# Side-chain swaps in a minibinder against a GNAT acetyltransferase

The starting design is an 84-residue minibinder that rests two helices against a mostly helical patch of its target, a GNAT family acetyltransferase from Lentibacter. All structures and binding outcomes here are computed, not measured.

Target sequence, possibly one domain of the protein: MTIRYRIVRITPETLPLLFQSLKNLAADLNDNFTTRETELHAALFGPSPTCNALLALQDARVLGAALFSPVFSTVRGGAGAYVSDLWVAPEARGQALGTGLLAAVAERTRSDWNASFIKLISYSDNDEALRFYARLGFAPLRGETGLTLSGAPLAALSRQTQKDPQ

Starting design: SGLTPEEKERKKKFLRKVLDLVRSKQVGVSELILLLRGILEKGVKEGYITEEEFEELMSKAKEIFDAVTAIVDAIEGLIKEVEQ

Computed backbone of the complex, before any changes:
């Protein structure tokens, strides 16, 4: 009695299913969701795509989704996949669907850009997700701090490269 | 825009409610396309329809999807305009 599903590449016509899945993930994590569908469309299908996505489907029902991008690591000596979002529908949890999605990301990125690792970030207080990743063999990154710059500070930094600074 | 901050907030709240409604229908069209493709692919394999008939029907389904998506895009554009 296992859930049967297939994993498919995102298309413009299935983008609304991915978009809803990402909204559901943000709600599950109590995160803000500020992406518009047109922005996600451009990121996936535009002239300069910045990400890729897979859906896990049972017929027309979305059981899970993964959003991922290429990365490169000089330390690891090659390309990998950064998984920015991994969602499994509540009715499909505990049935190895998250494992199936990650396996598909690994195989797809190996085929497309010779990726040899997966990197992701999970909230430190999400014990269930951390146990899941540990069972798959994910290792925590030691001695690292995640840093971001956004909004007005990022805009200010970008202006330092405009015109000849005096 | 020329709207007061209170008018902008009311307009954004209304537009977000409309957007949520249209997105739910857009999701439904995505599900329809997946189901329709599966059924029609079987129909081609079993000889009920030709490949040309399959492509014509899927093209019509895509037209419906594109129309609903255009409504989503227009609403998102209006929200962005209010936020400026």
């Amino acid at each position: 009695m296992t859930i049967r599903y297939r994993i498919v590449r995102i298309t413009p016509e299935t983008l609304p299913l991915l978009f809803q899945s990402l909204k559901n993930l943000a709600a599950d994590l109590n995160d803000n969701f500020t992406t518009r569908e047109t922005e996600l469309h451009a990121a996936l299908f535009g002239p300069s795509p910045t990400c890729n996505a897979l859906l896990a489907l049972q017929d027309a029902r979305v059981l899970g989704a993964a959003l991922f991008s290429p990365v490169f690591s000089t330390v690891r000596g090659g390309a990998g996949a950064y998984v920015s979002d991994l969602w499994v529908a509540p009715e499909a949890r505990g049935q190895a669907l998250g494992t199936g999605l990650l396996a598909a990301v690994a195989e797809r990125t190996r085929s497309d850009w010779n990726a040899s690792f997966i990197k992701l970030i999970s909230y430190s207080d999400n014990d269930e997700a951390l146990r899941f990743y540990a069972r798959l063999g994910f290792a925590p990154l030691r001695g690292e701090t995640g840093l971001t710059l956004s909004g007005a500070p990022l805009a200010a930094l970008s202006r330092q490269t405009q015109k000849d600074p005096q | 825009s020329g709207l007061t901050p209170e008018e902008k907030e009311r307009k954004k709240k209304f537009l977000r409610k409309v957007l949520d409604l249209v997105r739910s229908k857009q999701v439904g069209v995505s599900e329809l396309i997946l189901l329709l493709r599966g059924i029609l692919e079987k129909g081609v394999k079993e000889g009920y329809i030709t490949e040309e008939e399959f492509e014509e029907l899927m093209s019509k389904a895509k037209e419906i999807f594109d129309a609903v998506t255009a409504i989503v895009d227009a609403i998102e554009g209006l929200i962005k305009e209010v936020e400026q």

Binder helix 1 runs from R23, beside target F19 and E37, past target P16 to L34, which sits among target T14, L17, L57 and A60. On helix 2, binder K62 and F65 meet target E13, while binder E76 and E83 reach target T38 and R36, respectively. Each candidate is made from the best design so far, called the reference, and compared with it.

## 1. R23K

Introducing R23K is predicted to leave binding intact. Binder R23 lies against target F19 and forms a salt bridge with target E37. Lysine keeps the charge but holds neither contact, and binder Q26 also loses its hydrogen bond to E37. The arginine's contacts therefore seem to bring little net benefit. The start remains the reference.

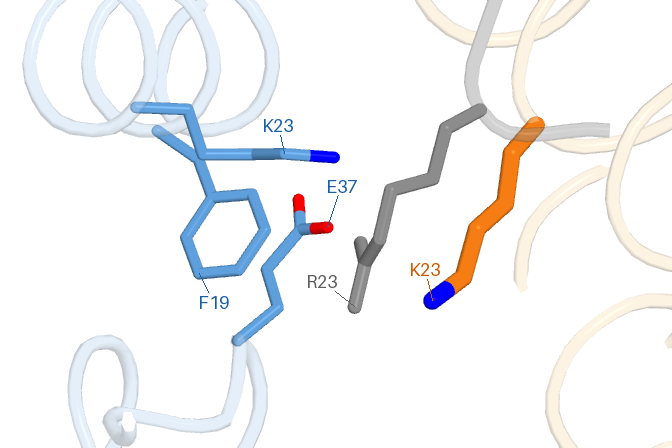
R23K beside target F19, K23 and E37, with the old side chain in gray, the new one in orange and target residues in blue. These views use one predicted model apiece and draw its polar contacts as dashes; the discussion ignores those that don't recur across predictions.

## 2. R23E, I33E and E76P

Together, R23E, I33E and E76P greatly weaken predicted binding. No reliable placement emerges, so any explanation is inference. The new glutamates could be repelled by target E37 and E13, while proline removes the side chain that bonds to target T38 and may distort binder helix 2.

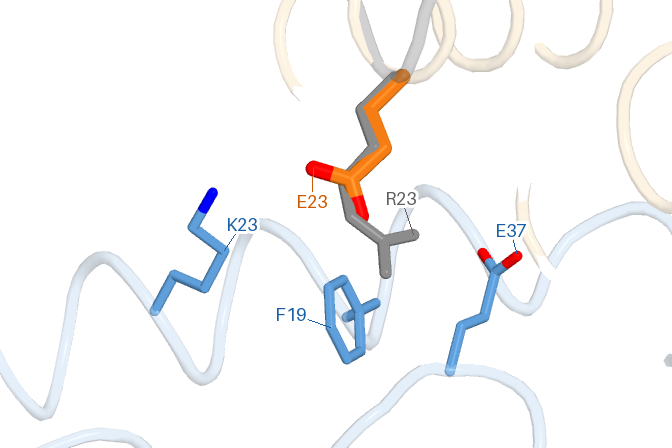
R23E near target F19, K23 and E37, with the candidate laid onto the reference pose.

## 3. D20S, L34V and E76Q

The candidate with D20S, L34V and E76Q behaves in the model much like the reference, which stays. Binder V34 still reaches target L57 and A60, but not T14 or L17. Binder Q76 only grazes target T38, binder Q26 loses its bond to target E37, and binder position 20 has no lasting partner before or after. This thinner interface appears to be tolerated.

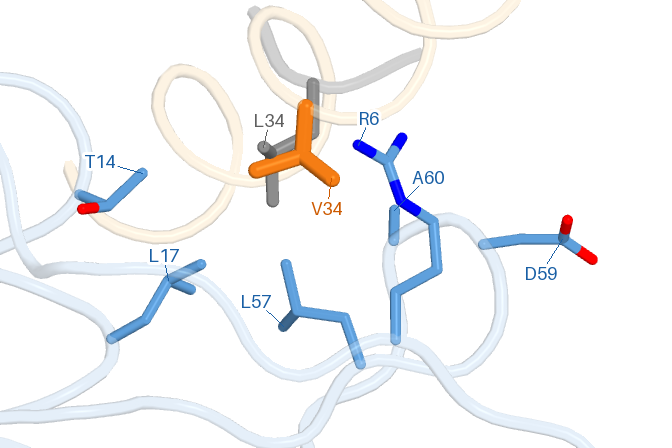
L34V among target R6, T14, L17, L57, D59 and A60.

## 4. E83K

If E83K is introduced, the computed verdict is essentially no change. Binder E83, near the end of helix 2, pairs with R36 in a target loop, whereas lysine finds no partner. Salt bridges near a chain end often contribute little, perhaps because mobile side chains are served as well by water.

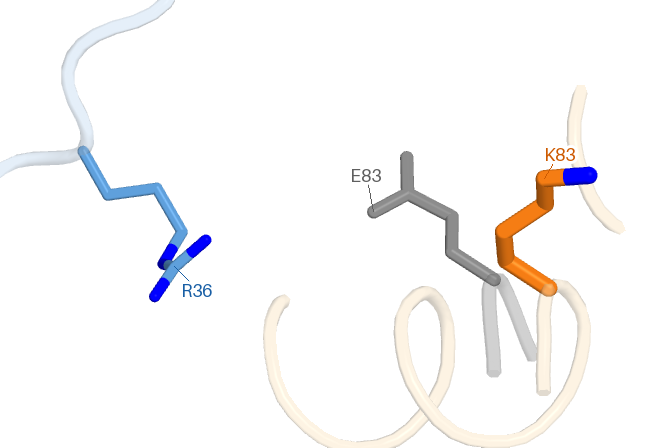
E83K beside target R36.

## 5. E83T

The E83T candidate is expected to bind on par with the reference. Threonine also gives up the salt bridge, and binder K80 now sits near the similarly charged target R36. Both replacements suggest that this bridge is dispensable, and neither is carried forward.

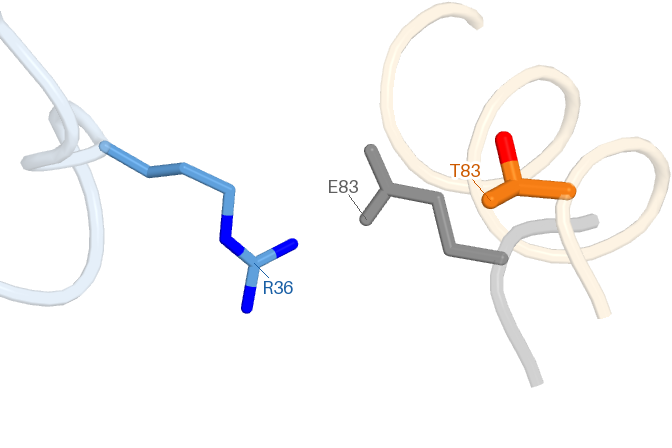
E83T beside target R36.

## 6. R23Q

Introducing R23Q is predicted to raise binding greatly, and this candidate becomes the reference. Glutamine stays against target F19 but gives up the salt bridge to target E37. Binder K62 also stops packing against target E13.

These losses do not explain the gain. One possibility is that a positive side chain is unwelcome near the target's own K23, which would fit lysine doing no better than arginine.

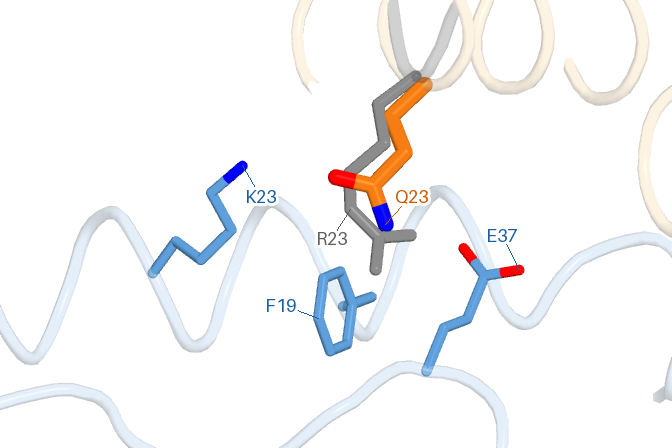
R23Q beside target F19, K23 and E37.

## 7. R16E

The helix 1 swap R16E strengthens predicted binding and is kept. Binder R16 has no persistent contact, whereas glutamate forms a salt bridge with target R36. Replacing a like charge with an opposite one plausibly helps the binder settle against this target loop.

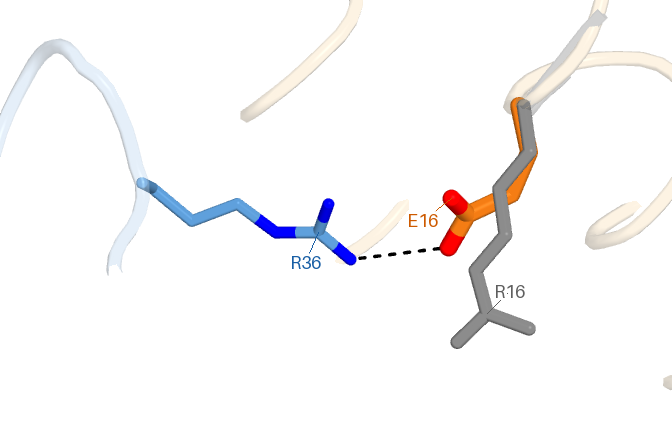
R16E beside target R36.

## 8. I33M, L35E and D73Y

The candidate with I33M, L35E and D73Y behaves as an improved binder in the model, and all three swaps join the reference. Binder M33 and E35 keep their predecessors' partners, target E13 and A60. At binder position 73, a hydrogen bond to target T38 gives way to a ring lying against E37 and T38.

Elsewhere, binder Q23 engages target F19 and gains a hydrogen bond to E37. Binder E31 eases off target A60, and binder D66 no longer sits near the like charge of target E13. The tyrosine's broad surface is a plausible contributor, but no swap is isolated here.

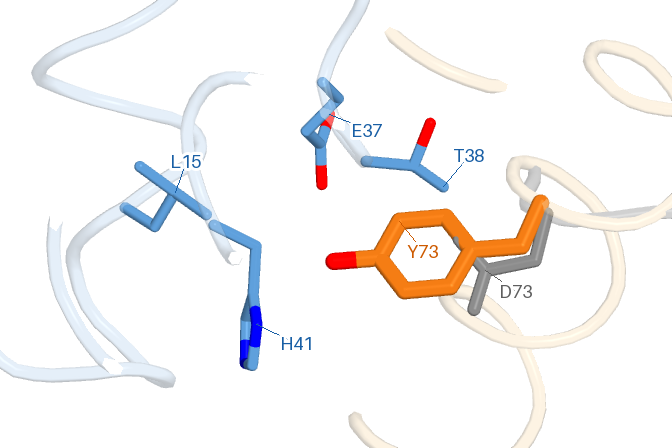
D73Y among target L15, E37, T38 and H41.

## 9. Q26Y, S30N and V72K

If Q26Y, S30N and V72K are introduced, the predicted verdict is severe impairment. The candidate has no dependable pose. In the reference, binder Q26 touches target P16 and bonds to E37, binder S30 bonds to the backbone of target E13, and binder V72 rests on target E37. All three replacements are larger, so crowding is a possible cause.

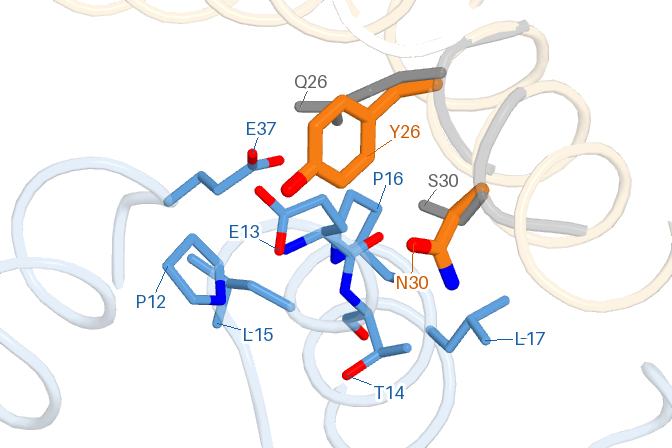
S30N and Q26Y laid onto the reference pose, with target P12, E13, T14, L15, P16, L17 and E37.

## 10. L34A

The L34A candidate is expected to bind more weakly than the reference. Binder L34 spans target T14, L57 and A60, while alanine reaches only A60. This single swap suggests that the largely nonpolar patch needs more than a methyl group to cover it. Valine, tolerated in candidate 3, still reaches target L57.

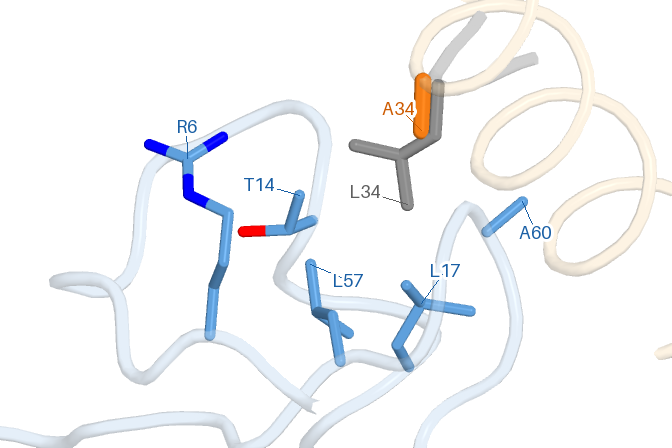
L34A among target R6, T14, L17, L57 and A60.

## 11. E16D, L34Y and Y73F

Introducing E16D, L34Y and Y73F lowers predicted binding. The shorter binder D16 loses the bridge to target R36. Binder Y34 keeps target L57 and A60 but trades T14 for D59, and binder F73 adds target H41.

New contacts also link binder Q23 to target K23, binder S30 to target P16 and binder E31 to target A60, without rescuing the candidate. A bulky ring may fit poorly at position 34, although the other swaps could share the blame.

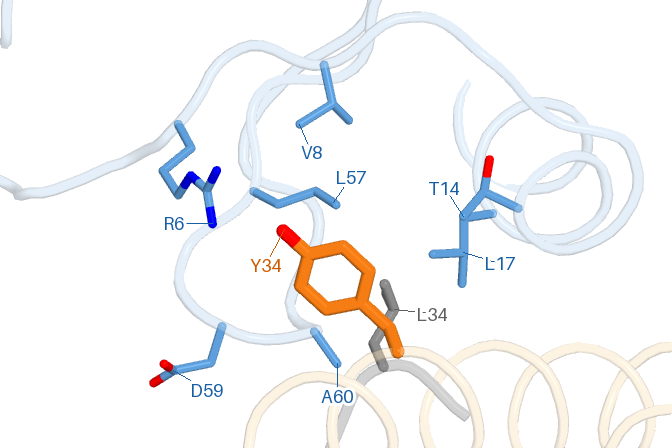
L34Y among target R6, V8, T14, L17, L57, D59 and A60.

## 12. L34A, I79V and E83K

Combining L34A, I79V and E83K weakens modelled binding. Binder A34 again reaches only target A60. Binder V79 scarcely meets target R36, where isoleucine rests against it, and binder K83 replaces a salt bridge to R36 with a like charge. Binder Q23 and V72 both lose contact with target E37. Since L34A is harmful alone, it may account for much of the decline.

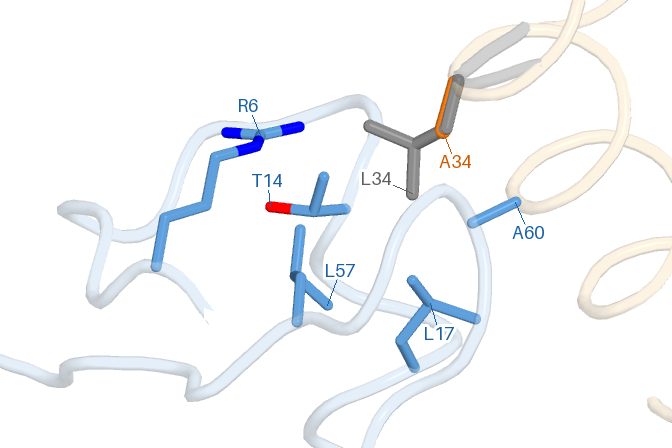
This candidate's L34A swap among target R6, T14, L17, L57 and A60.

## 13. E16R

The E16R candidate behaves in the model as an equivalent binder, so the reference keeps E16. Restoring arginine removes the salt bridge to target R36, while binder K80 now leans on R36 and binder E31 on target A60. These contacts may compensate. The benefit seen in candidate 7 thus appears to depend on the surrounding sequence.

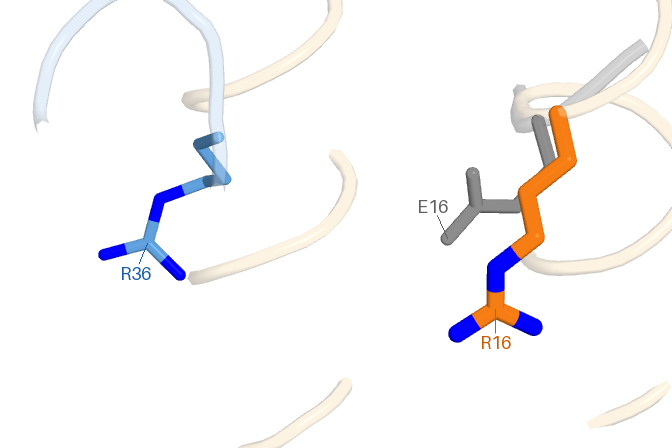
E16R beside target R36.

## 14. Q26G, V27L and S30L

With Q26G, V27L and S30L, the computed verdict is a large loss of binding. Binder G26 abandons target P16 and E37, and glycine also tends to destabilize helices. Both leucines touch target P16 and L17, with binder L27 reaching target Q20 too, but binder L30 cannot make serine's hydrogen bond to the target backbone.

Farther along, binder L34 loses target T14 and L57, and binder E35 loses target A60, as though added bulk were levering helix 1 away. Binder E76 also ends up near the like charge of target E37.

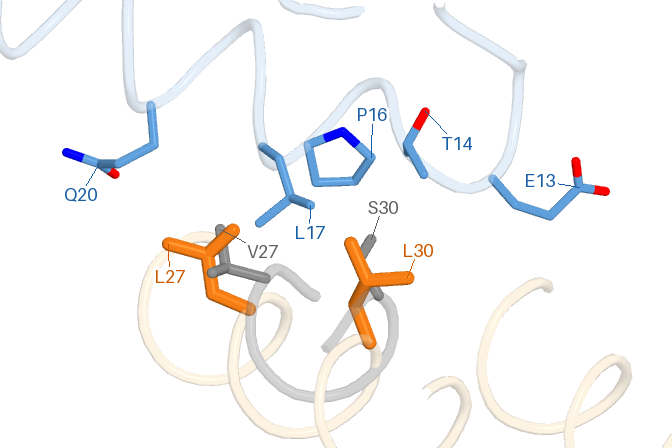
S30L and V27L beside target E13, T14, P16, L17 and Q20.

## 15. Y73F

The Y73F candidate is expected to bind about as well as the reference, which retains tyrosine. Phenylalanine keeps the ring against target E37 and T38 and also touches H41. The hydroxyl seems unnecessary, which points toward E16D or L34Y as the trouble in candidate 11.

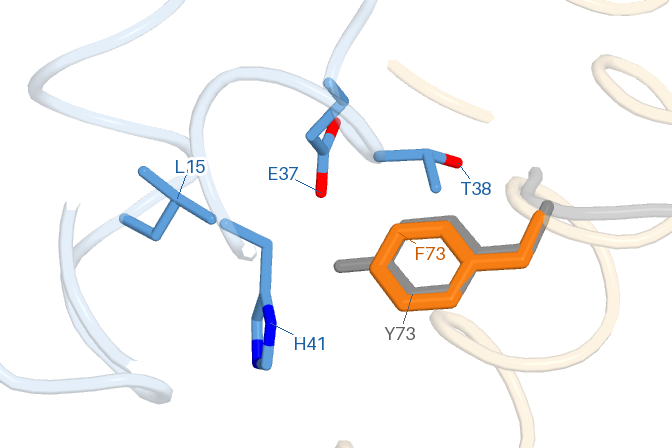
Y73F among target L15, E37, T38 and H41.

## 16. Q26S

Introducing Q26S leaves predicted binding about the same, and the swap is not kept. Serine preserves the contact with target P16 but loses glutamine's hydrogen bond to target E37. Losing that bond alone is therefore unlikely to explain candidates 9 and 14.

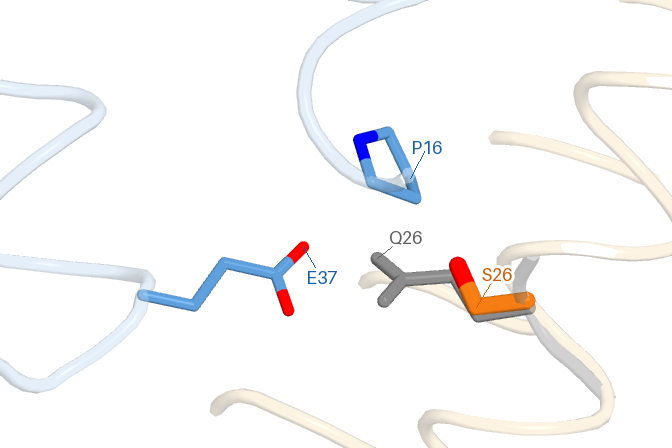
Q26S beside target P16 and E37.

## 17. E16V, S30Q and E31D

The helix 1 swaps E16V, S30Q and E31D sharply weaken predicted binding. The binder cannot be placed with confidence. Valine cannot form a salt bridge with target R36, although candidate 13 tolerates that loss, and binder E31 only brushes target L17 and A60 to begin with. Suspicion falls on S30Q, which may be too long for serine's place against the target backbone, but it is not tested alone.

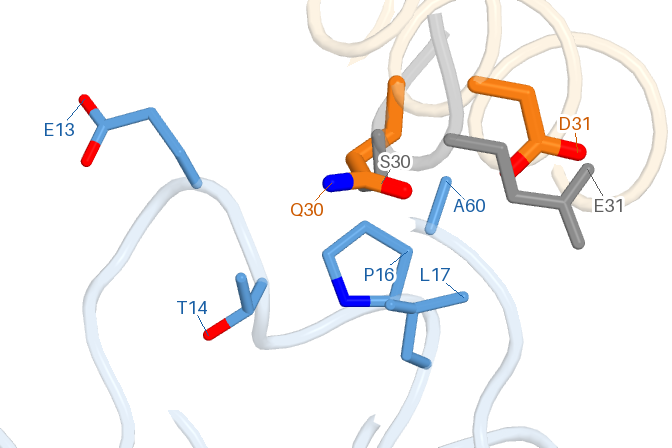
S30Q and E31D laid onto the reference pose, with target E13, T14, P16, L17 and A60.

## The resulting design

The best design is candidate 8, carrying R16E, R23Q, I33M, L35E and D73Y. It is predicted to bind far better than the start, and its interface is modelled with confidence.

Final sequence: SGLTPEEKERKKKFLEKVLDLVQSKQVGVSELMLELRGILEKGVKEGYITEEEFEELMSKAKEIFDAVTAIVYAIEGLIKEVEQ

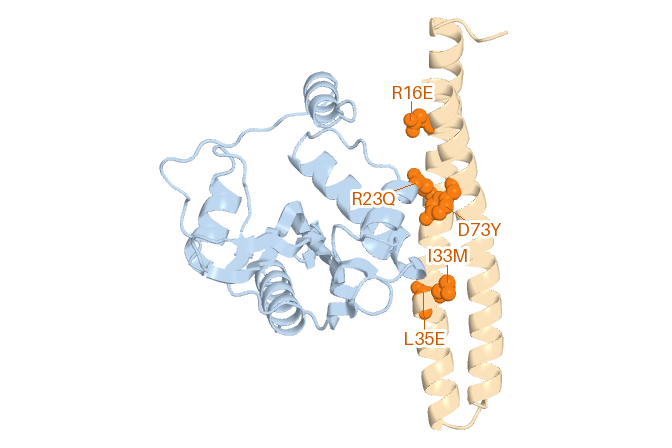
The whole final complex, with the target in pale blue, the binder in pale orange and side chains that differ from the start as orange spheres.

## What this target wants

On binder helix 1, the predictions most clearly favor neutral glutamine over a positive side chain at position 23, beside target F19 and E37. They also favor a medium-sized aliphatic residue at binder position 34, reaching target L57 and A60. Serine at binder position 30 looks worth preserving for its small size and its bond to the backbone of target E13. Every candidate replacing it fares far worse, though each carries other swaps. Binder Q26 and V27 cover target P16, and serine also serves at 26.

On helix 2, either tyrosine or phenylalanine suits binder position 73, over target E37 and T38. Binder V72, E76 and I79 share the stretch from target R36 to T38. Binder K62 and F65 meet target E13, but their importance is untested. Glutamate at binder position 16 helps in one setting, yet its bridge to target R36, like that of binder E83, can be lost on its own at little predicted cost.

The predictions argue against alanine at binder position 34. Less certainly, because the evidence comes from combined swaps, they discourage tyrosine at 34, larger residues at 30, and acids at 23 and 33 together with a proline in helix 2.